Client: I have a nanobody design against a nuclear transport factor 2 family protein from Bradyrhizobium tropiciagri.

Target: MSAEHSSEGAELAIRALRMRSNAAIASREVGPIVAILSADVKIVASNGSVIDGAEAMARAVQQSFADPDFVKYHREPVTVDVGGSTAAETGIWEGRWRRKVIRGSYMARWHYSTSWNITAELYVPLDWGDE

Starting nanobody: QVQLVESGGGLVQAGGSLRLSCAASGYTSSISIYGWFRQAPGKEREGVAAMHAVLGMTLYADSVKGRFTISRDKGKNTVYLQMDSLKPEDTATYYCAAQRGGSPKGRFTQWGQGTQVTVSS

Predicted structure:
């Protein structure tokens, strides 16, 4: 049985994919960010708006990279609970611009078919940041 | 305009349970996220739980995960916080809050007045 089929192996794979996504943001690469999303992913941004689909997420990320004030997004997983072909990731996140920081908690739902892909994300600002 | 009114706070012994209610009224179709926050004396306000109003996704602070459950009555515009296995450190004023869709900077702009929860040893 490969490590990817055990709960420990799945958790390690998911954490590695999240690390790759964080690194892609730092290097301004859209491709790796989108590659771990399902095509029909639902992402609730920290302002409550819904990003519907991987194509929409690609455009949202491209807009962030084009913003001269944008510094980074970072997601730090705290828990990854694997249940067969699904998993729930929860953690803390930070979005940073030159004059603004937004922090909070997030969840992500993952599904495995041929690879682990994100099917849903929710970002909630559980602190206020600068106004 | 949205109005939020909390109820259900009180005094409870450690290990006990309480259920908080948050009745939402007004232009509630504009709400994207309901949240529960708390603030203990001398501490910063902290997020406890959140729920997306349409998609139903939920999120919890680590300190309450497994003990607290956010839920919603779709027909009554009421959000609940079921608090089980309460500890003295859960003592705080609990606030219901709402984020309207498209809010600048992602702020929770609608707040209730709060309800006190006191957990005695």

How does it sit?

Consultant: All the structures and binding effects here are predictions from computer models, not measurements. Numbering runs sequentially along each chain, not by an antibody scheme.

The binder's CDR2 lies across the target's strands, touching Val44, Val50, Ser105, Tyr106, Leu122 and Val124. CDR3 hydrogen-bonds to the target's Ser46, Asn47 and Gly48, and its Arg107 forms a salt bridge with target Glu131. From the binder's framework, Lys65 reaches target Thr79 and Asp81.

Client: Take that as the current lead, and assume L59F is introduced. Is binding predicted to drop?

Consultant: Yes, it's predicted to drop sharply. Leu59 in CDR2 rests against target Ser105 and Tyr106, and with phenylalanine no reliable pose emerges. A broad, rigid ring may not fit that patch.

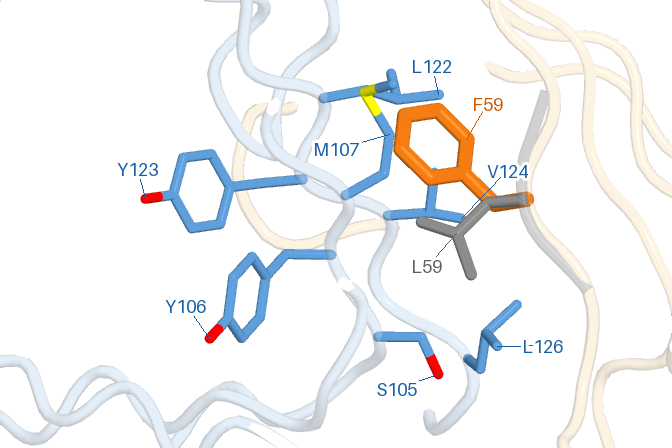
L59F laid onto the earlier pose near target Ser105 and Tyr106, with the old side chain gray, the new one orange and target residues blue. The close-ups each come from a single predicted structure, whose polar contacts are dashed; the description keeps to bonds found in a majority of the models.

Client: Would S103G likely compromise the binder's hold?

Consultant: Unlikely; the predicted hold stays much the same. Serine and glycine at this CDR3 position both just graze target Asn47, so the hydroxyl seems to add little. We keep the current lead.

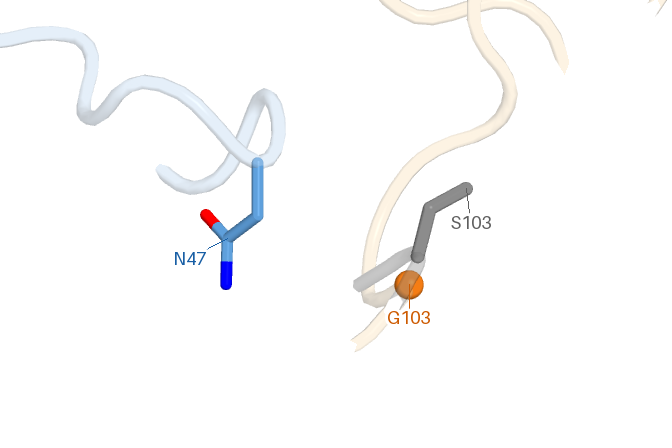
S103G beside target Asn47.

Client: Would you expect Q99P to help the binder engage?

Consultant: No, it's expected to hinder engagement severely. Gln99 in CDR3 hydrogen-bonds to the backbone of target Ser46 and Gly48, while the proline variant has no dependable placement. Proline restricts the backbone, so it may distort CDR3 as well as removing those bonds.

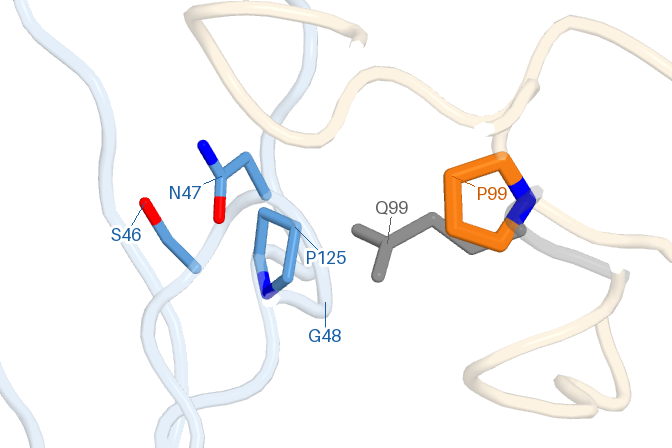
Q99P with target Ser46, Asn47, Gly48 and Pro125.

Client: Suppose we make L59M. Is binding predicted to fall?

Consultant: Yes, steeply. Leucine's contact with target Ser105 and Tyr106 again gives way to an uncertain pose. Methionine is hydrophobic and similar in size, but unbranched and flexible. Taken with phenylalanine, that suggests leucine's particular shape matters.

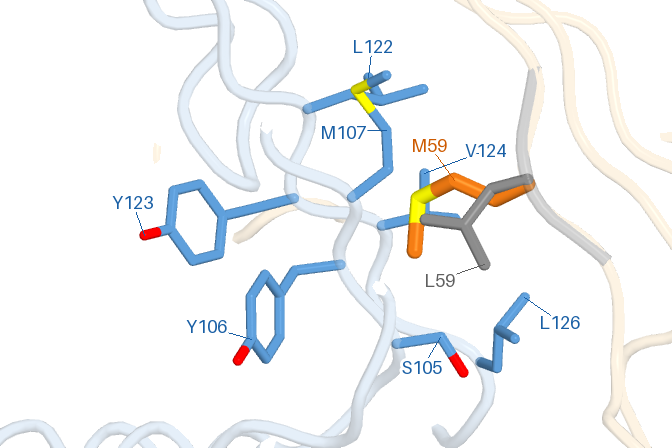
L59M laid onto the earlier pose near target Ser105, Tyr106 and Met107.

Client: Is S103Q likely to loosen the hold?

Consultant: No, the modelled hold is essentially unchanged. Glutamine only brushes target Asn47, as serine does. Binder Lys65 loses its salt bridge to target Asp81, and binder Lys105 leaves target Glu131, without evident cost. The current lead stays.

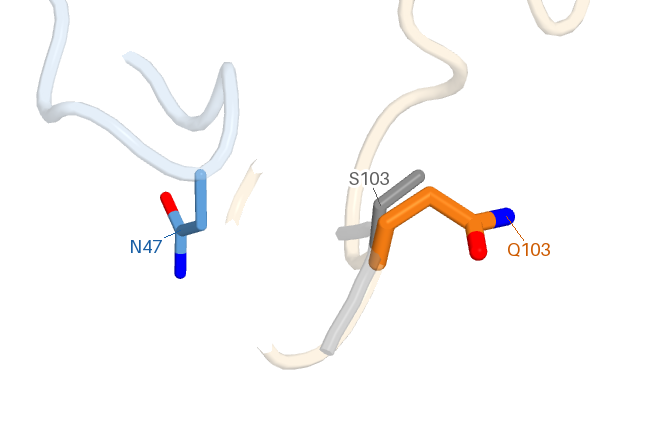
S103Q next to target Asn47.

Client: Should I33K+Q99R help engagement?

Consultant: No, the prediction is far poorer. Ile33 in CDR1 lightly touches target Val44, Leu122 and Val124, and Gln99 bonds to the target's backbone; with both replaced, no convincing complex forms. A charge beside those hydrophobic residues could be costly, as could arginine's bulk, but the two effects can't be separated.

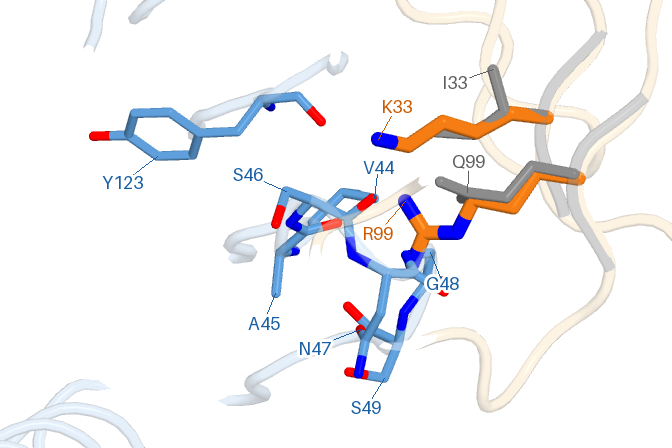
I33K+Q99R laid onto the earlier pose near target Val44, Ser46, Asn47 and Gly48.

Client: With S32K, is binding predicted to drop?

Consultant: No, it's predicted to stay level. Lysine at this CDR1 position leans on target Gly48 just as serine does, so there seems to be room for it. Binder Met57 gains contact with target Ala120, while binder Gly102 loses its backbone hydrogen bond to target Asn47. We don't adopt it.

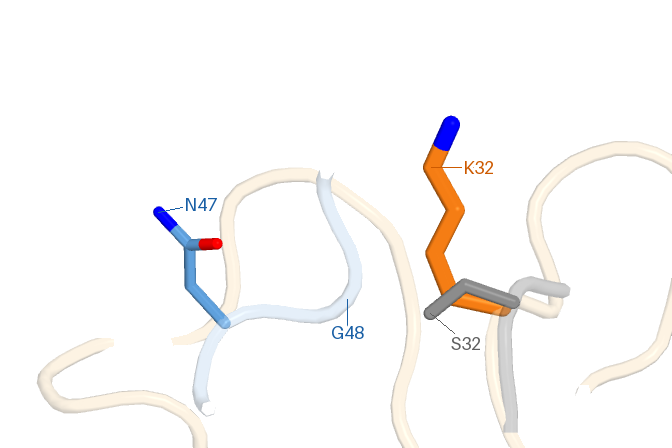
S32K with target Asn47 and Gly48.

Client: Would L55P likely compromise the hold?

Consultant: Yes, the model has it badly compromised. Leu55 in CDR2 makes a hydrophobic contact with target Val50, and the proline variant finds no trustworthy pose. Proline has less reach and may also bend the loop away from the target's strands.

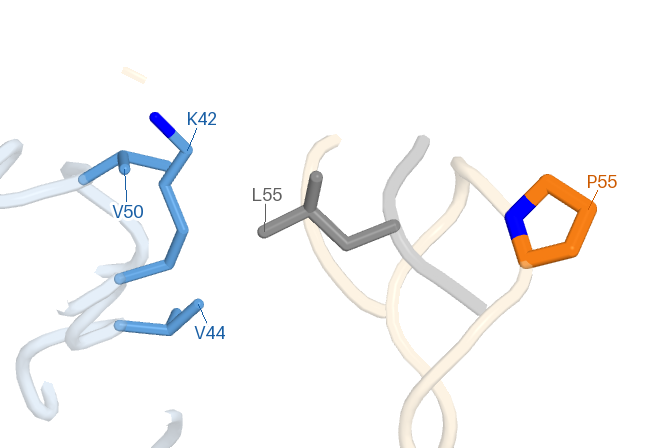
L55P laid onto the earlier pose near target Lys42, Val44 and Val50.

Client: Would you expect Q99N to help?

Consultant: No, it's expected to hinder engagement greatly. Glutamine bonds to the backbone of target Ser46 and Gly48, but asparagine leaves the pose unresolved. Keeping the amide is apparently not enough; one carbon shorter, it may sit where its hydrogen bonds go unsatisfied.

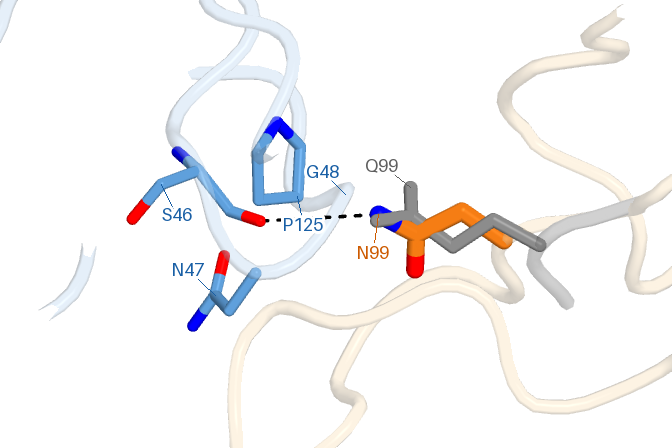
Q99N near target Ser46, Asn47, Gly48 and Pro125.

Client: Assume G106D is introduced. Is binding predicted to weaken?

Consultant: No, it's predicted to strengthen. Gly106 in CDR3 only skims target Ser46, Asn47 and Pro125. Aspartate hydrogen-bonds to Ser46 and the backbone of Asn47, and nestles against both and target Ile102. Its short carboxylate seems well suited to this polar loop, outweighing binder Lys105's lost contact with target Glu131. This becomes the current lead.

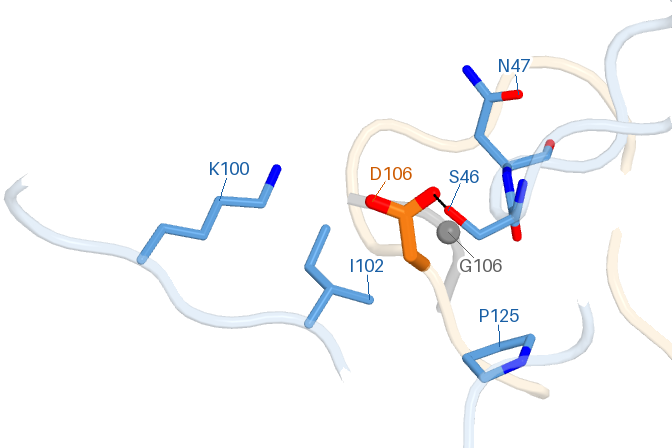
G106D among target Ser46, Asn47, Lys100, Ile102 and Pro125.

Client: Would V54E likely weaken the hold?

Consultant: Unlikely; the hold is predicted to tighten a great deal. Neither valine nor glutamate at this CDR2 position touches the target consistently, though binder Ile33 now settles against target Leu122. Glutamate might suit an exposed spot better, but the contacts don't explain so large a gain. The current lead now carries G106D+V54E.

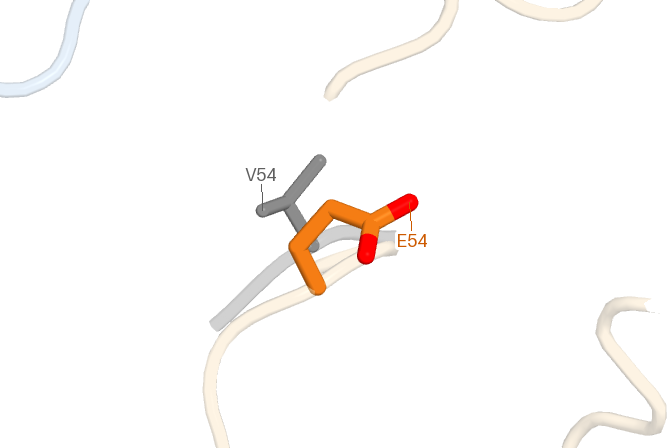
V54E, with no target residue close enough to be drawn.

Client: Do you expect H52E to aid engagement?

Consultant: No, predicted engagement falls a long way. His52 in CDR2 lies against target Val44. Glutamate touches both Val44 and Leu122, but that puts a charge on a hydrophobic surface, where shedding water is probably costly. Binder Leu55 also loses target Val50, and binder Met57 loses target Lys42.

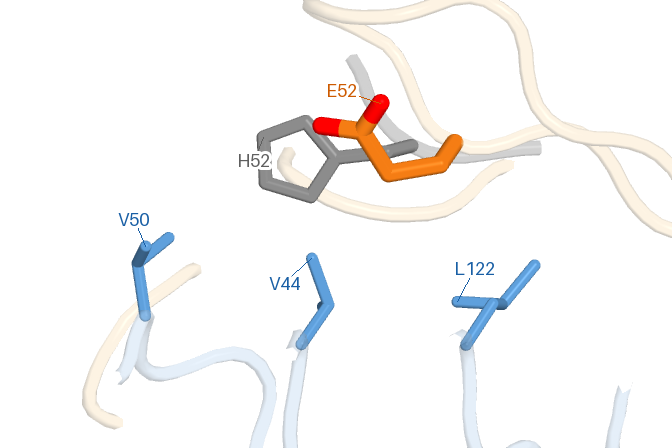
H52E with target Val44, Val50 and Leu122.

Client: If G102Q goes in, is binding predicted to drop?

Consultant: Yes, it's predicted to drop. Gly102 in CDR3 makes a backbone-to-backbone hydrogen bond with target Asn47, whereas glutamine keeps no lasting contact. The binder's Ile33, Phe37 and Met57 lose target Leu122, Leu126 and Lys42, respectively. Binder Lys65 gains a hydrogen bond to target Thr90, which apparently doesn't compensate.

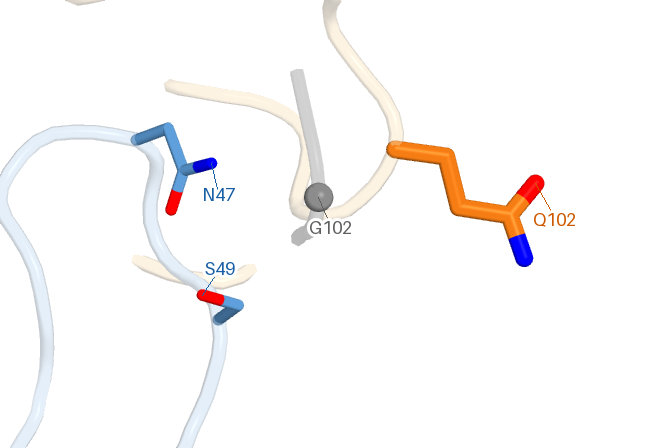
G102Q near target Asn47 and Ser49.

Client: Is R100K+G102A likely to compromise the hold?

Consultant: Yes, the computed hold is weaker. In CDR3, Arg100 grazes target Asn47 and Gly48, and lysine grazes only Asn47. Ala102 keeps the backbone bond to Asn47, but binder Ile33 parts from target Leu122. Either mutation could be responsible.

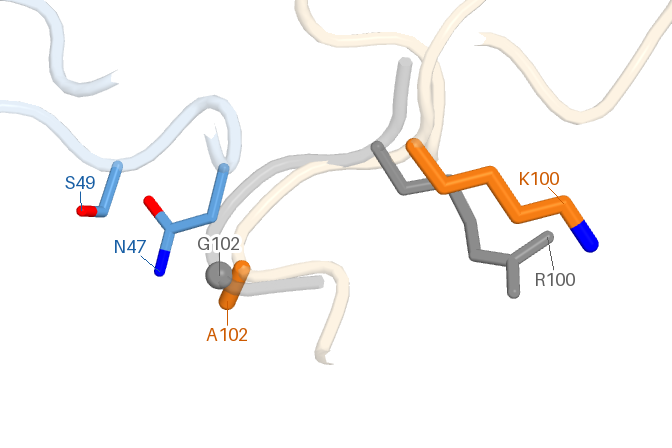
R100K+G102A beside target Asn47 and Ser49.

Client: Would you expect G102S to help engagement?

Consultant: No, it's expected to hinder it markedly. Serine merely brushes target Asn47, and the backbone bonds to that residue from binder positions 102 and 103 both disappear. Binder Ile33 and Met57 also lose target Leu122 and Lys42. Since serine is small, the issue may be a backbone shape that glycine adopts more easily.

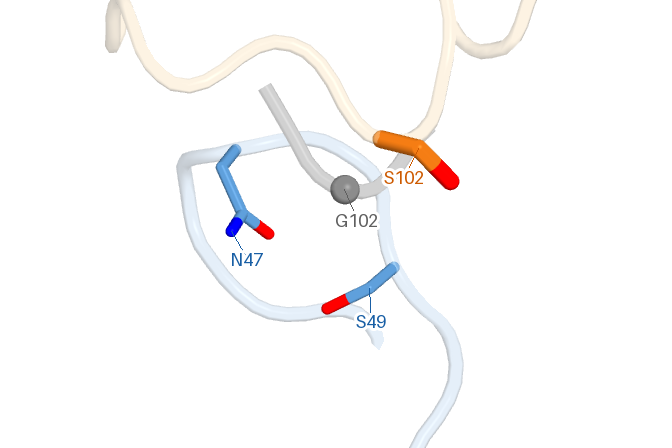
G102S with target Asn47 and Ser49.

Client: Assume G102R+D106K. Is binding predicted to decline?

Consultant: Yes, by a wide margin. Arg102 loses the backbone bond and only skims target Asn47 and Ser49. In the current lead, Asp106 bonds to target Ser46 and Asn47 and forms a salt bridge with target Lys100; lysine keeps only the contact with target Ile102. The binder's Ser32, Ile33 and Met57 lose contacts too. Repulsion from target Lys100 is plausible, though this pair can't isolate it.

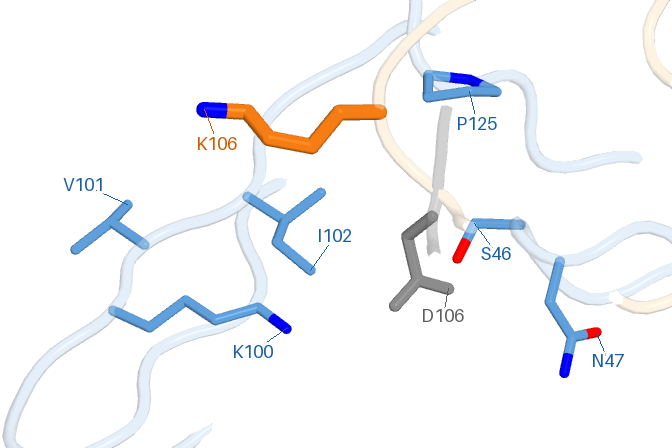
D106K, from the G102R+D106K variant, near target Ser46, Asn47, Lys100 and Ile102.

Client: Would G102H likely loosen the hold?

Consultant: Yes, it's predicted to loosen. Histidine preserves the backbone bond to target Asn47, yet binder Ile33 again loses target Leu122, as in every variant at position 102. So that bond alone seems insufficient; glycine may let the loop make it without disturbing the rest of the interface.

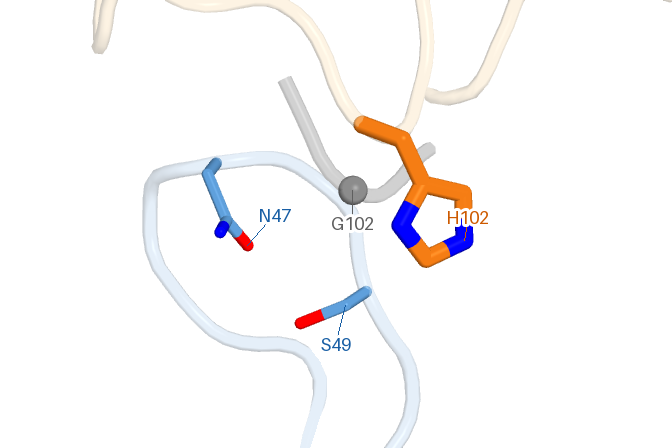
G102H next to target Asn47 and Ser49.

Client: Would you expect Q99L+Q110Y to help the binder engage?

Consultant: Yes, it's expected to help. In the current lead, Gln99 bonds to the backbone of target Ser46 and touches Asn47. Leucine gives up the bond but fits against Asn47 and target Pro125. Position 110, also in CDR3, has no persistent target contact with either residue, and binder Gly56 gains a backbone hydrogen bond to target Arg109.

Unlike proline, asparagine or arginine, leucine offers a nonpolar branch without constraining the backbone, which may suit this spot. But it arrives with Tyr110, on a different lead, so neither mutation can take the credit alone. Both are carried forward.

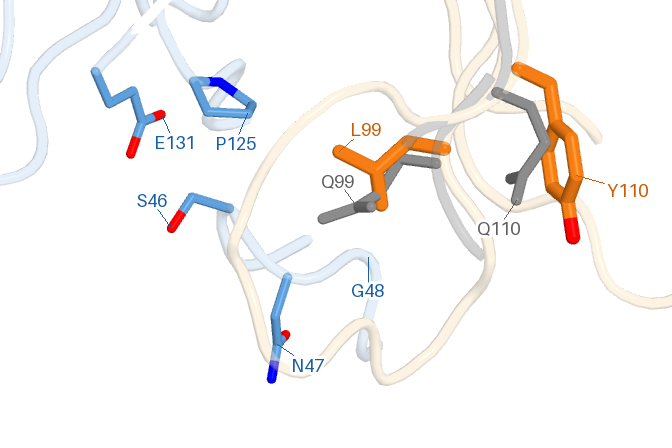
Q99L+Q110Y with target Ser46, Asn47, Pro125 and Glu131.

Client: Which design comes out best overall?

Consultant: That last one, V54E+Q99L+G106D+Q110Y. Its predicted binding is far better than the starting design's, and its interface is modelled with confidence.

Final nanobody: QVQLVESGGGLVQAGGSLRLSCAASGYTSSISIYGWFRQAPGKEREGVAAMHAELGMTLYADSVKGRFTISRDKGKNTVYLQMDSLKPEDTATYYCAALRGGSPKDRFTYWGQGTQVTVSS

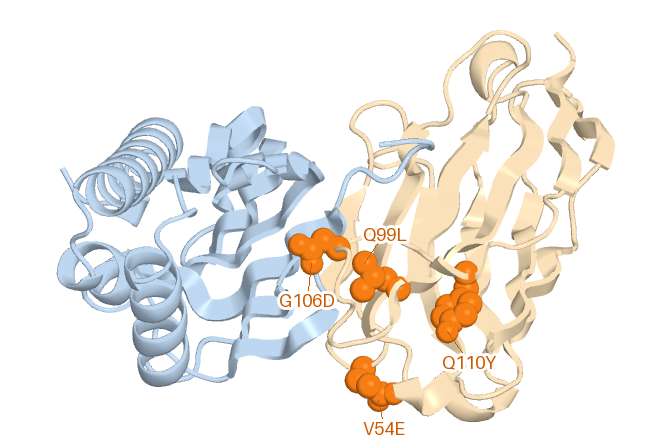
The whole final complex, with the target pale blue, the binder pale orange and the side chains that differ from the start as orange spheres.

Client: So what does this target want from a binder?

Consultant: On the target's strands, the predictions favor uncharged, largely hydrophobic side chains. The binder's Ile33, His52 and Met57 gather around target Val44, and Leu55 covers Val50. Leu59 spans target Thr90, Ser105, Tyr106, Met107 and Val124, while binder Phe108 meets Val124 and Pro125.

At the target's Ser46 and Asn47 loop, they favor backbone hydrogen bonds from binder positions 102 and 103, with glycine at 102, and a short acidic side chain at 106. They also favor Leu99, against target Asn47 and Pro125, when paired with Tyr110, and Glu54, for reasons the contacts leave unclear. Binder positions 32 and 103 appear tolerant of the side chains tried.

They argue against phenylalanine or methionine at 59, proline at 55 or 99, asparagine at 99, glutamate at 52 and replacing Gly102. The positively charged pairs I33K+Q99R and G102R+D106K also look best avoided.